Nanobody design against a Sulfurimonas core-binding domain protein

The target is a core-binding (CB) domain-containing protein from Sulfurimonas: MKINDKQNELRIWIDKIGLKQKHFAELYAMDLYHDPSEDDIRIFYEKFKGHMKRNTTKIAVIERYLNFLFTLDEFKDAGYVKPKFYFNNKLSKSFIQKMSDITQDN

The starting design is a nanobody (VHH): QVQLVESGGGLVQPGGRLRLSCAASGFTYSLGSAQWYRQSPGTERELVAAIQRLDNSTDYGDSVKGRFTISRDNAKTTVYLEMNSLKPEDTATYYCSAWKGLTKYWGRGTQVTVSS

Co-folded model of the target and the binder:
């Protein structure tokens, strides 16, 4: 899988759970640093933007962002479940939408 | 709304052990990342232990590594601190903290006193 495909997957997921990329990066920084200053958060957001922009970013970095996203209350509030490997994109999208509908009804 | 309540503190002899609990309410699904801090009079508050939301990885202050263990029970929305081989230097008020979104919440603290 190409790094650009993983970066795009993350962008799509952040949008699907109703977050801005900056907000997502701030949530990640809170987890990573435990007690970050405002400057620590700003510095991390610049690093995050770089990870999303450069084609030299290691796939493992983006996968770690995705795994964090799947733990978020925003992900669960939207009714999504963590995708299993080898999902067809169209099938995965349809399945995810049904789970979102069930969660909203509850 | 969000409330964190510590318990389990007390007086213990050197070499003893205690288990602190931090009961959380106002979280929807689980207690995400959480930390224990401590503070003695006249000192700055210091990080004792932390547990990450992402993968339950843990981090510890140098002075407590190997003696303290942070853990959590998401079903009960509770964070624990197991404290072994306690020393007089561990005497402090222990505070639980946790993030909900971008807001950090604090408990009121529980006193731990290690004295012969």
């Amino acid at each position: 899988m190409k790094i650009n495909d993983k970066q795009n997957e993350l962008r799509i997921w952040i949008d699907k759970i109703g977050l801005k990329q900056k907000h997502f990066a701030e949530l990640y920084a809170m987890d990573l640093y435990h007690d970050p200053s405002e400057d620590d958060i700003r510095i991390f957001y610049e690093k995050f933007k770089g990870h999303m922009k450069r084609n030299t970013t290691k796939i493992a970095v983006i996968e770690r962002y995705l795994n964090f996203l799947f733990t978020l209350d925003e992900f669960k509030d939207a009714g999504y479940v963590k995708p299993k490997f080898y999902f067809n994109n169209k099938l995965s999208k349809s399945f995810i939408q049904k789970m979102s509908d069930i969660t909203q009804d509850n | 709304q969000v409330q964190l309540v510590e318990s389990g503190g007390g007086l213990v002899q050197p070499g003893g052990r205690l288990r602190l609990s931090c009961a959380a309410s106002g979280f929807t699904y689980s207690l995400g990342s959480a930390q224990w801090y401590r503070q003695s009079p006249g000192t700055e508050r210091e990080l004792v232990a932390a547990i990450q939301r992402l993968d339950n990885s843990t981090d510890y202050g140098d002075s407590v590594k190997g003696r303290f263990t942070i853990s959590r029970d998401n079903a009960k929305t509770t964070v624990y601190l197991e404290m072994n081989s306690l020393k007089p230097e561990d005497t402090a008020t222990y505070y639980c903290s946790a993030w909900k979104g971008l807001t950090k919440y604090w408990g009121r603290g529980t006193q731990v006193t290690v004295s012969s």

The structures and binding effects described here are all computed, not measured. Residues are numbered sequentially along each chain, not by an antibody scheme.

The nanobody sits on a largely helical surface of the target. In CDR1, Y29 lies against target D73 and K76 and hydrogen-bonds to D77. CDR2 gathers around target D31: Q52 rests on it, and the backbones of R53 and L54 hydrogen-bond to it. R53 also reaches target F68 and T71, L54 covers R64, N67 and F68, and D55 forms a salt bridge with R64. In CDR3, W99 meets target M30, while L102 lies across H23, E26, L27 and M30. A target loop adds H34, held against the binder's L47 and A50, and D35, paired with its K104.

Each mutant is built on the best design so far, the incumbent, and compared with it. All mutations are in the binder.

1. The binder receives W99R in CDR3, and the predicted outcome for binding is little or no change. Arginine keeps the tryptophan's contact with target M30, adding a hydrogen bond to the H34 backbone and a salt bridge with D35. Elsewhere, binder Y29 gains a hydrogen bond to the target's K76 backbone, and Y37 one to D35. These polar gains may only repay the cost of shedding water and losing the ring. W99 stays.

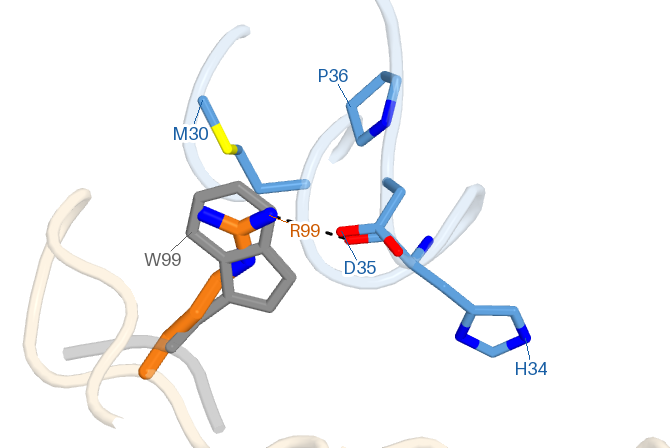
W99R beside target M30, H34, D35 and P36, with the old side chain gray, the new one orange and target residues blue. The close-ups each come from a single predicted structure, whose polar contacts are dashed; the description keeps to bonds found in a majority of the models.

2. Adding Q52L to CDR2 should make binding weaker. Glutamine rests on target D31, whereas the leucine mutant cannot be placed reliably on the target. A purely hydrocarbon side chain is probably a poor neighbor for that carboxylate, having no hydrogen bond to offer.

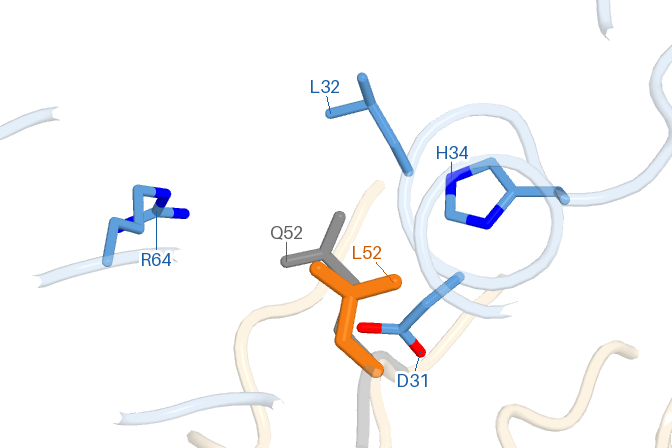
Q52L, overlaid on the incumbent's pose, with target D31, L32, H34 and R64.

3. When T28I/Y29A/S30D is introduced in CDR1, the modelled complex is weaker. Its geometry is also uncertain. Alanine removes the ring and hydroxyl that engage target D73, K76 and D77, and S30D puts a negative charge near this mostly acidic patch. Either could hurt, but neither is separated from the other or from T28I.

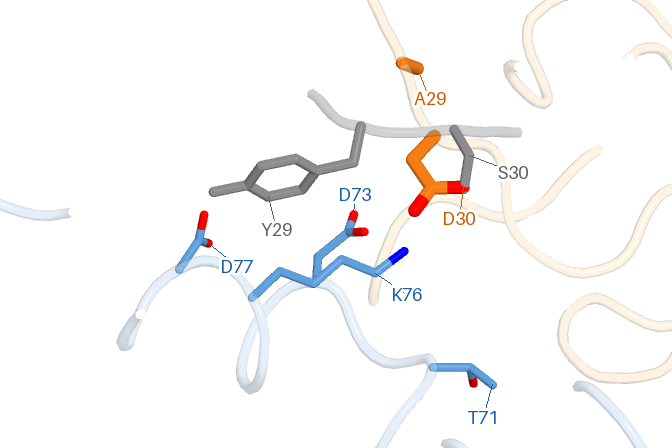
Y29A and S30D, superposed on the incumbent's pose, near target T71, D73, K76 and D77.

4. Predicted binding by Y29P/R53G/D55S trails far behind that of the incumbent. No dependable pose emerges. The mutant gives up the tyrosine on target D73, K76 and D77, the arginine on F68 and T71, and the aspartate paired with R64. Their individual shares in the loss are unknown.

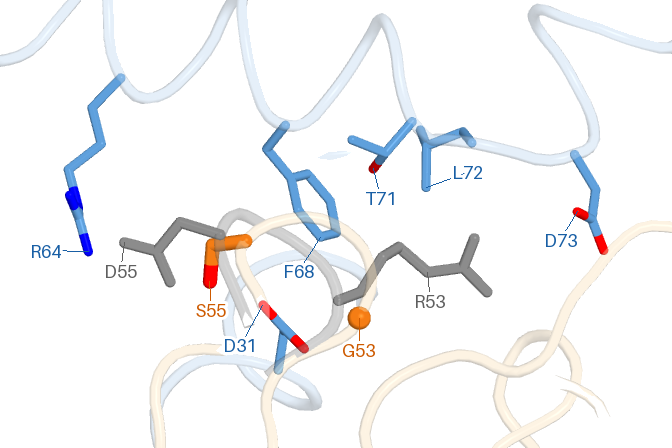
R53G and D55S, laid over the incumbent's pose, with target D31, R64, F68 and T71.

5. The computed change in binding for G101I is a large decrease. This CDR3 glycine only grazes target L27, and with isoleucine the binder has no well-defined placement. So light a contact does not explain the loss. The loop may need a backbone shape that a β-branched residue resists.

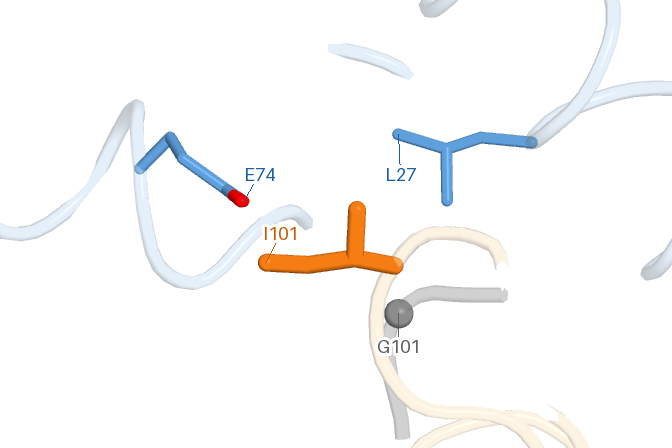
G101I near target L27 and E74.

6. As a result of Y29F/L54F/D59L, predicted affinity is neither gained nor lost to any clear degree. F29 lacks the hydroxyl that bonds to target D77 and merely brushes D73. F54 keeps the leucine's contacts and extends to target T71, while L59 settles against H34, which the aspartate hardly reaches. Binder S30, S33 and Q35 gain hydrogen bonds, but R53 loses its packing on target F68 and T71, and L102 leaves L27. Gains and losses appear to cancel, and the starting design remains the incumbent.

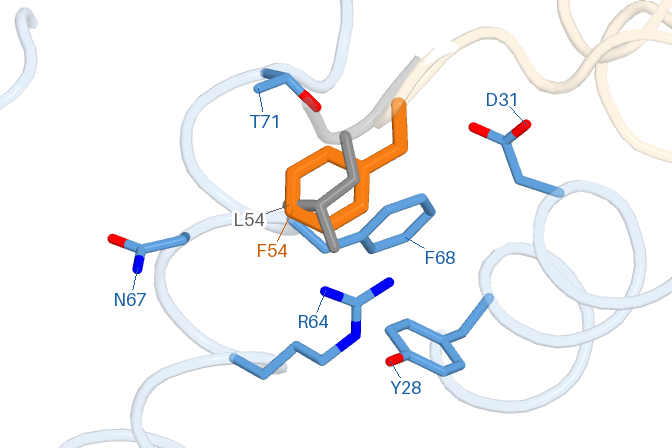
L54F among target D31, R64, N67, F68 and T71.

7. The binder takes Q52W, and the expected outcome is a decline in binding. The model offers no trustworthy replacement for the glutamine's contact with target D31. A rigid indole may fit this polar spot poorly, so added bulk does not help where leucine has already fallen short.

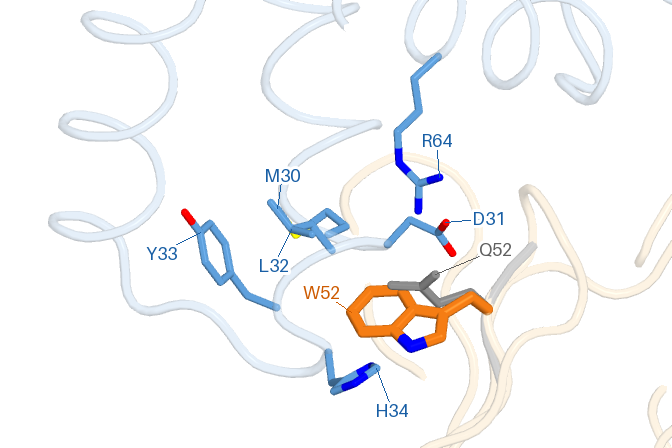
Q52W, overlaid on the incumbent's pose, with target D31, L32, H34 and R64.

8. Putting L54H into CDR2 should weaken binding. Leucine covers target F68 and the neighboring R64 and N67, while the histidine mutant's position is unresolved. Since phenylalanine is accommodated in mutant 6, the likelier problem is the imidazole's polarity rather than its ring shape.

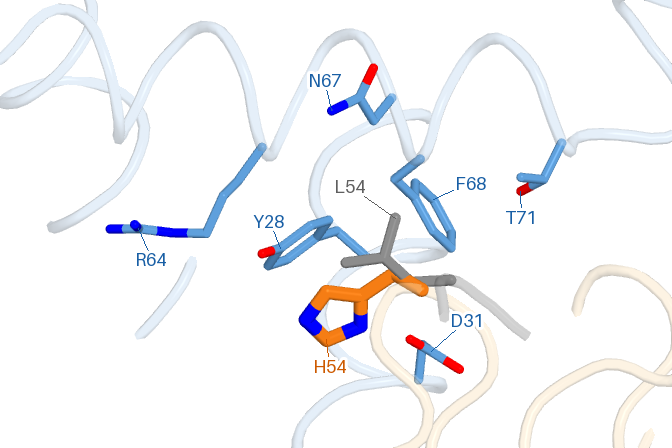
L54H beside target D31, R64, N67 and F68.

9. With T28N/S30A/S33Y in CDR1, the predicted complex is much weaker. The original residues contribute little directly: T28 has no stable partner, S30 skims target K76, and S33 skims D31. The mutant has no reliable pose. Tyrosine could crowd the area around D31, although the accompanying mutations prevent a firm attribution.

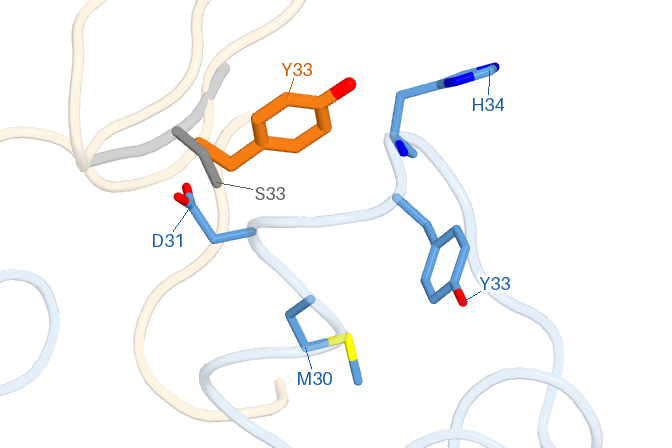
S33Y near target M30, D31, Y33 and H34.

10. Modelled binding by L54I resembles that of the incumbent. Isoleucine preserves the backbone hydrogen bond to target D31 and the packing on R64 and F68, giving up only N67. The site seems to care more about hydrophobic character than exact shape. With no clear gain, L54 is retained.

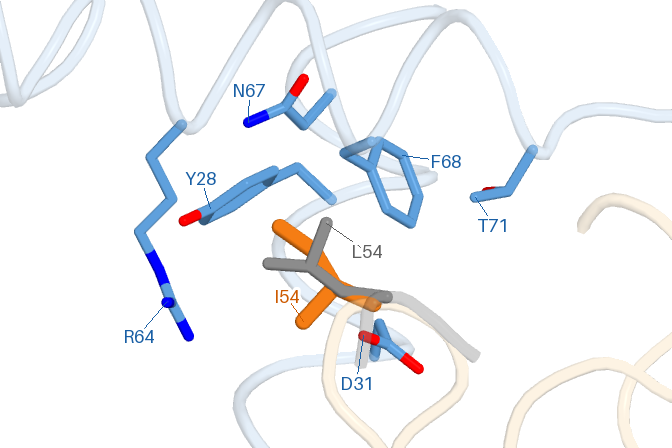
L54I with target D31, R64, N67 and F68.

11. For T28D, the predicted change in binding is a decrease. Threonine has no lasting contact with the target, and the mutant's placement is uncertain, so contacts give no explanation. Repulsion from the acidic patch around target D77 is one possibility, and a change in CDR1 shape is another.

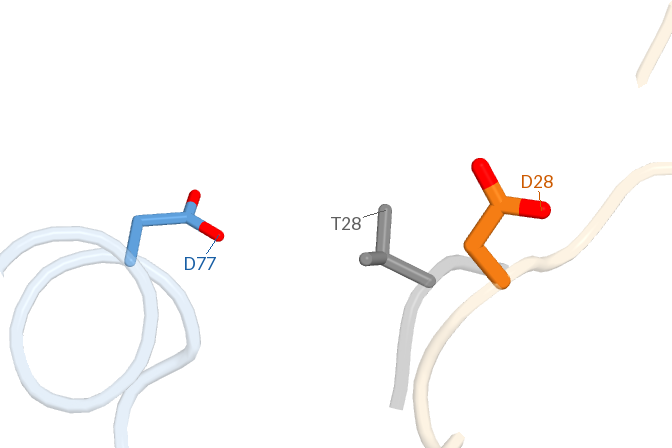
T28D, superposed on the incumbent's pose, near target D77.

12. Through L102P, a great deal of predicted affinity is lost. Leucine spreads from CDR3 across target H23, E26, L27 and M30, and the proline mutant finds no convincing fit. Proline has less reach and restricts the backbone, so it plausibly disturbs both the packing and the loop that presents it.

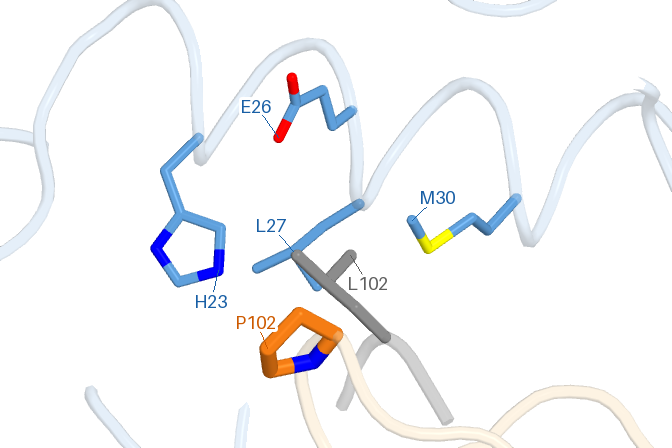
L102P facing target H23, E26, L27 and M30.

13. The binder receives S33G in CDR1, and the predicted outcome is an improvement in binding. Serine and glycine both make only glancing contact with target D31, so no new interaction at this position accounts for it. Removing the hydroxyl may ease the approach to D31 or let the loop settle differently. This mutant becomes the incumbent.

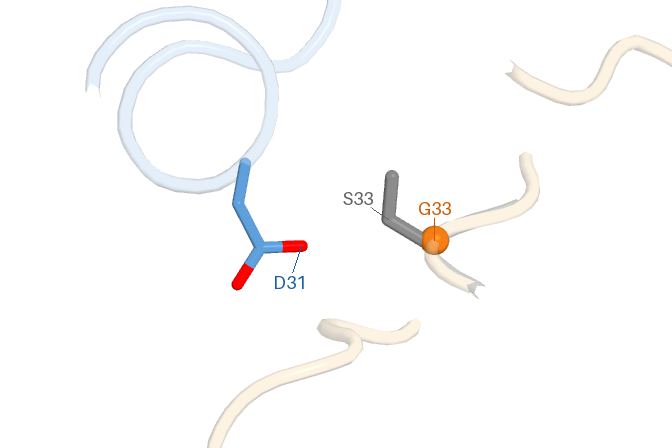
S33G next to target D31.

14. Adding L102K to the new incumbent should make binding weaker. Lysine still lies along target H23, E26 and M30 and forms a salt bridge with E26, but it loses L27. The charge pair apparently cannot replace the leucine's hydrophobic fit.

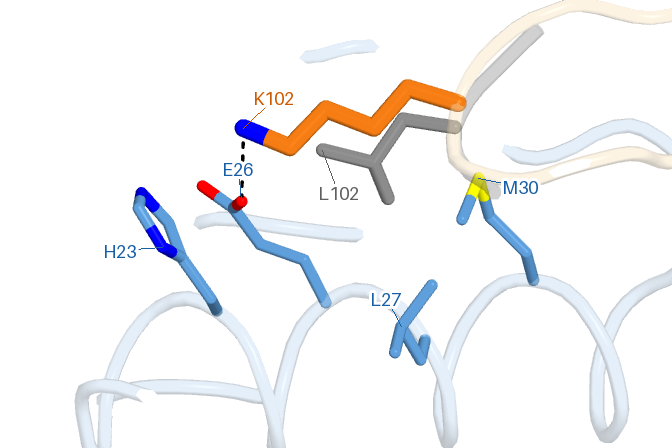
L102K against target H23, E26, L27 and M30.

15. When S30V/G101R/K104I is introduced, the computed complex is weaker. V30 stays peripheral, while R101 forms salt bridges with target E74 and D77. I104 rests on target M30 but forfeits the lysine's salt bridge with D35 and hydrogen bond to the H34 backbone. Binder W99 also loses its bond to that backbone, and L102 slips off M30. Extra packing by W99 and a salt bridge from R53 to target D73 do not compensate. Loosening at the H34–D35 loop is a plausible cause, though no mutation is isolated.

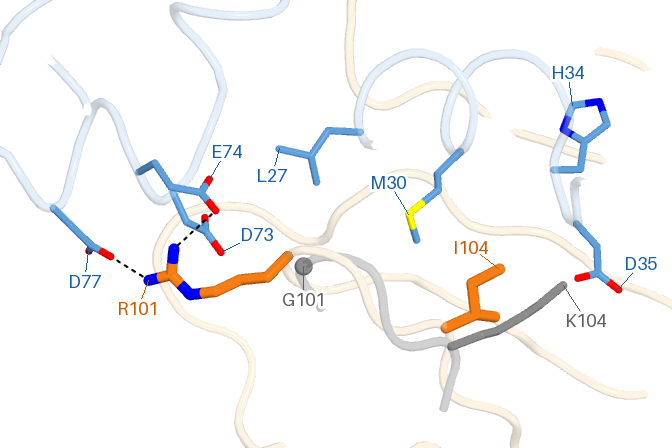
G101R and K104I with target L27, M30, H34, D35, E74 and D77.

16. Predicted binding by L102I falls behind that of the incumbent. Isoleucine holds target E26 and M30 but misses H23 and L27. Binder D55 regains a salt bridge with target R64, without rescuing the result. Together with the proline and lysine mutants, this suggests that the patch needs leucine's particular reach and branching as well as its hydrophobicity.

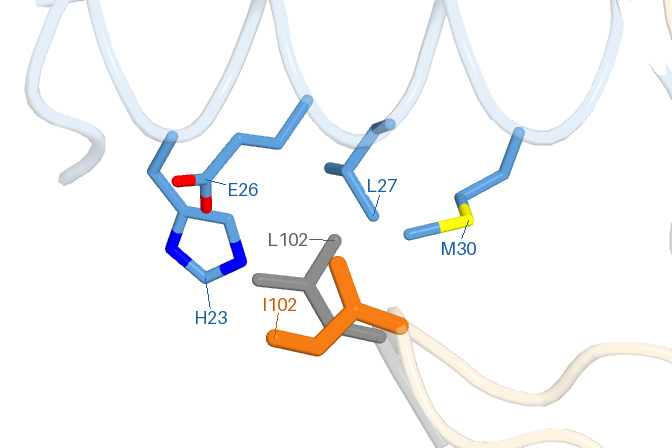
L102I beside target H23, E26, L27 and M30.

17. The modelled change in binding for Q52R is a large increase. In the incumbent, glutamine rests on target D31 and hydrogen-bonds to its backbone. Arginine keeps both interactions, bonds to the L32 backbone too, and lies against L32 and H34. Binder D59 also gains a hydrogen bond to H34. A long, flexible side chain tipped with hydrogen-bond donors seems able to satisfy these backbone carbonyls as leucine and tryptophan cannot. The incumbent now carries S33G/Q52R.

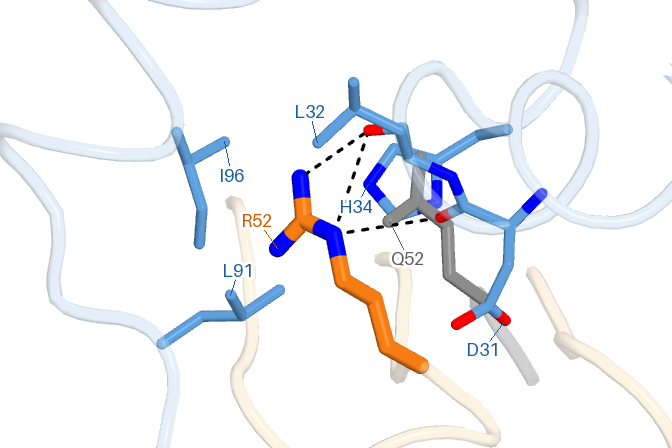
Q52R among target D31, L32 and H34.

18. As a result of K104F, affinity is expected to fall. Phenylalanine lies against target M30, H34 and D35 but cannot form the lysine's salt bridge with D35. Binder W99 picks up target D31 and F68 while losing its bond to the H34 backbone, and L102 loses M30. These losses echo mutant 15 and suggest that a hydrophobic residue here unsettles CDR3.

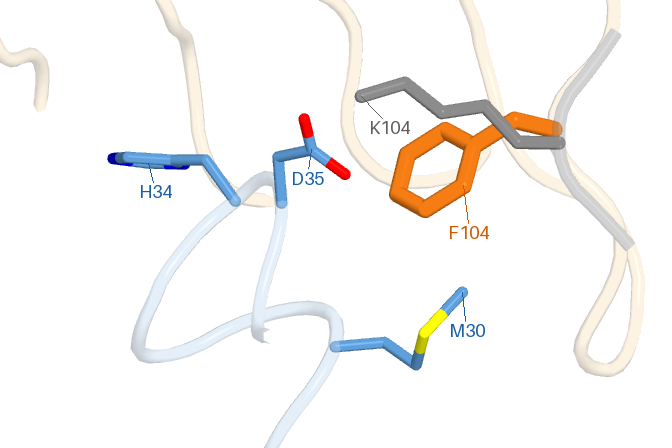
K104F with target M30, H34 and D35.

19. The binder takes G33P/R53K/N56G, and the predicted outcome is improved binding. Proline sits against target D31, which glycine only skims. K53 keeps the hydrogen bonds to D31 and the T71 backbone and still rests on T71, but lacks the arginine's F68 contact and D73 salt bridge. Position 56 has no steady partner before or after. Proline may add fit and stiffen CDR1, but the credit belongs to the set, which is carried forward.

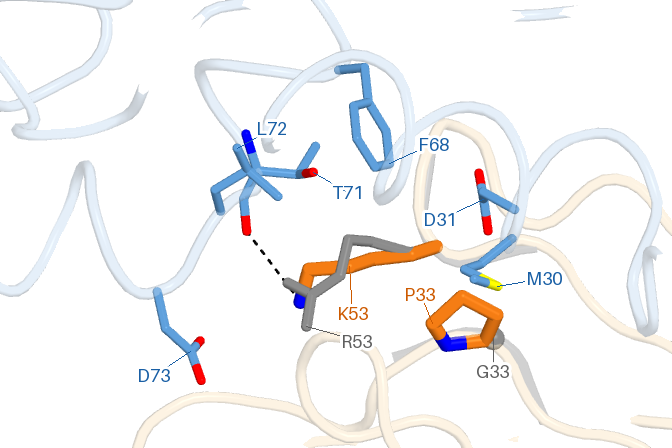
G33P and R53K near target M30, D31, F68, T71 and D73.

The best design overall is mutant 19, which differs from the start by S33P/Q52R/R53K/N56G. Its modelled interface is well defined, and its predicted binding is far better than the starting design's.

Final sequence: QVQLVESGGGLVQPGGRLRLSCAASGFTYSLGPAQWYRQSPGTERELVAAIRKLDGSTDYGDSVKGRFTISRDNAKTTVYLEMNSLKPEDTATYYCSAWKGLTKYWGRGTQVTVSS

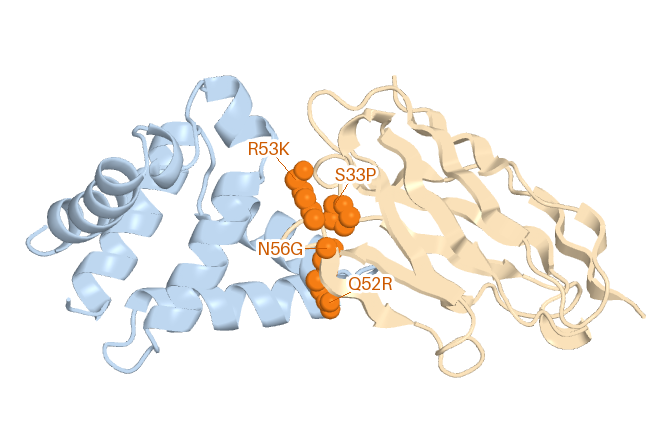
The whole final complex, with the target pale blue, the binder pale orange and the side chains that differ from the start as orange spheres.

The predictions favor a binder centered on the target stretch from M30 to D35. The clearest gain comes from arginine at binder position 52, donating hydrogen bonds to the backbone of target D31 and L32. Around it, the backbones of binder residues 53 and 54 hold D31, while A50 and D59 meet H34. Position 33 does best with a compact residue: glycine helps alone, and proline features in the best combination. Position 53 accepts arginine or, in that combination, lysine, each reaching target T71. Position 54 prefers a hydrophobic side chain against F68.

In CDR3, the predictions favor leucine at 102 across target H23, E26, L27 and M30, and lysine at 104 paired with D35, which framework Y37 also hydrogen-bonds. Tryptophan or arginine at 99 can cover M30, and glycine is the safest choice at 101. In CDR1, Y29 holds the D73–D77 patch, though phenylalanine is tolerated alongside other mutations.

The predictions disfavor leucine or tryptophan at 52, histidine at 54, aspartate at 28, isoleucine at 101, hydrophobic replacements at 104, and every substitute tried at 102. Bulk at 33 is suspect, on the evidence of a combined mutant only. New salt bridges are a poor guide by themselves, especially when they come at the expense of the leucine's packing or the hold on the target's H34–D35 loop.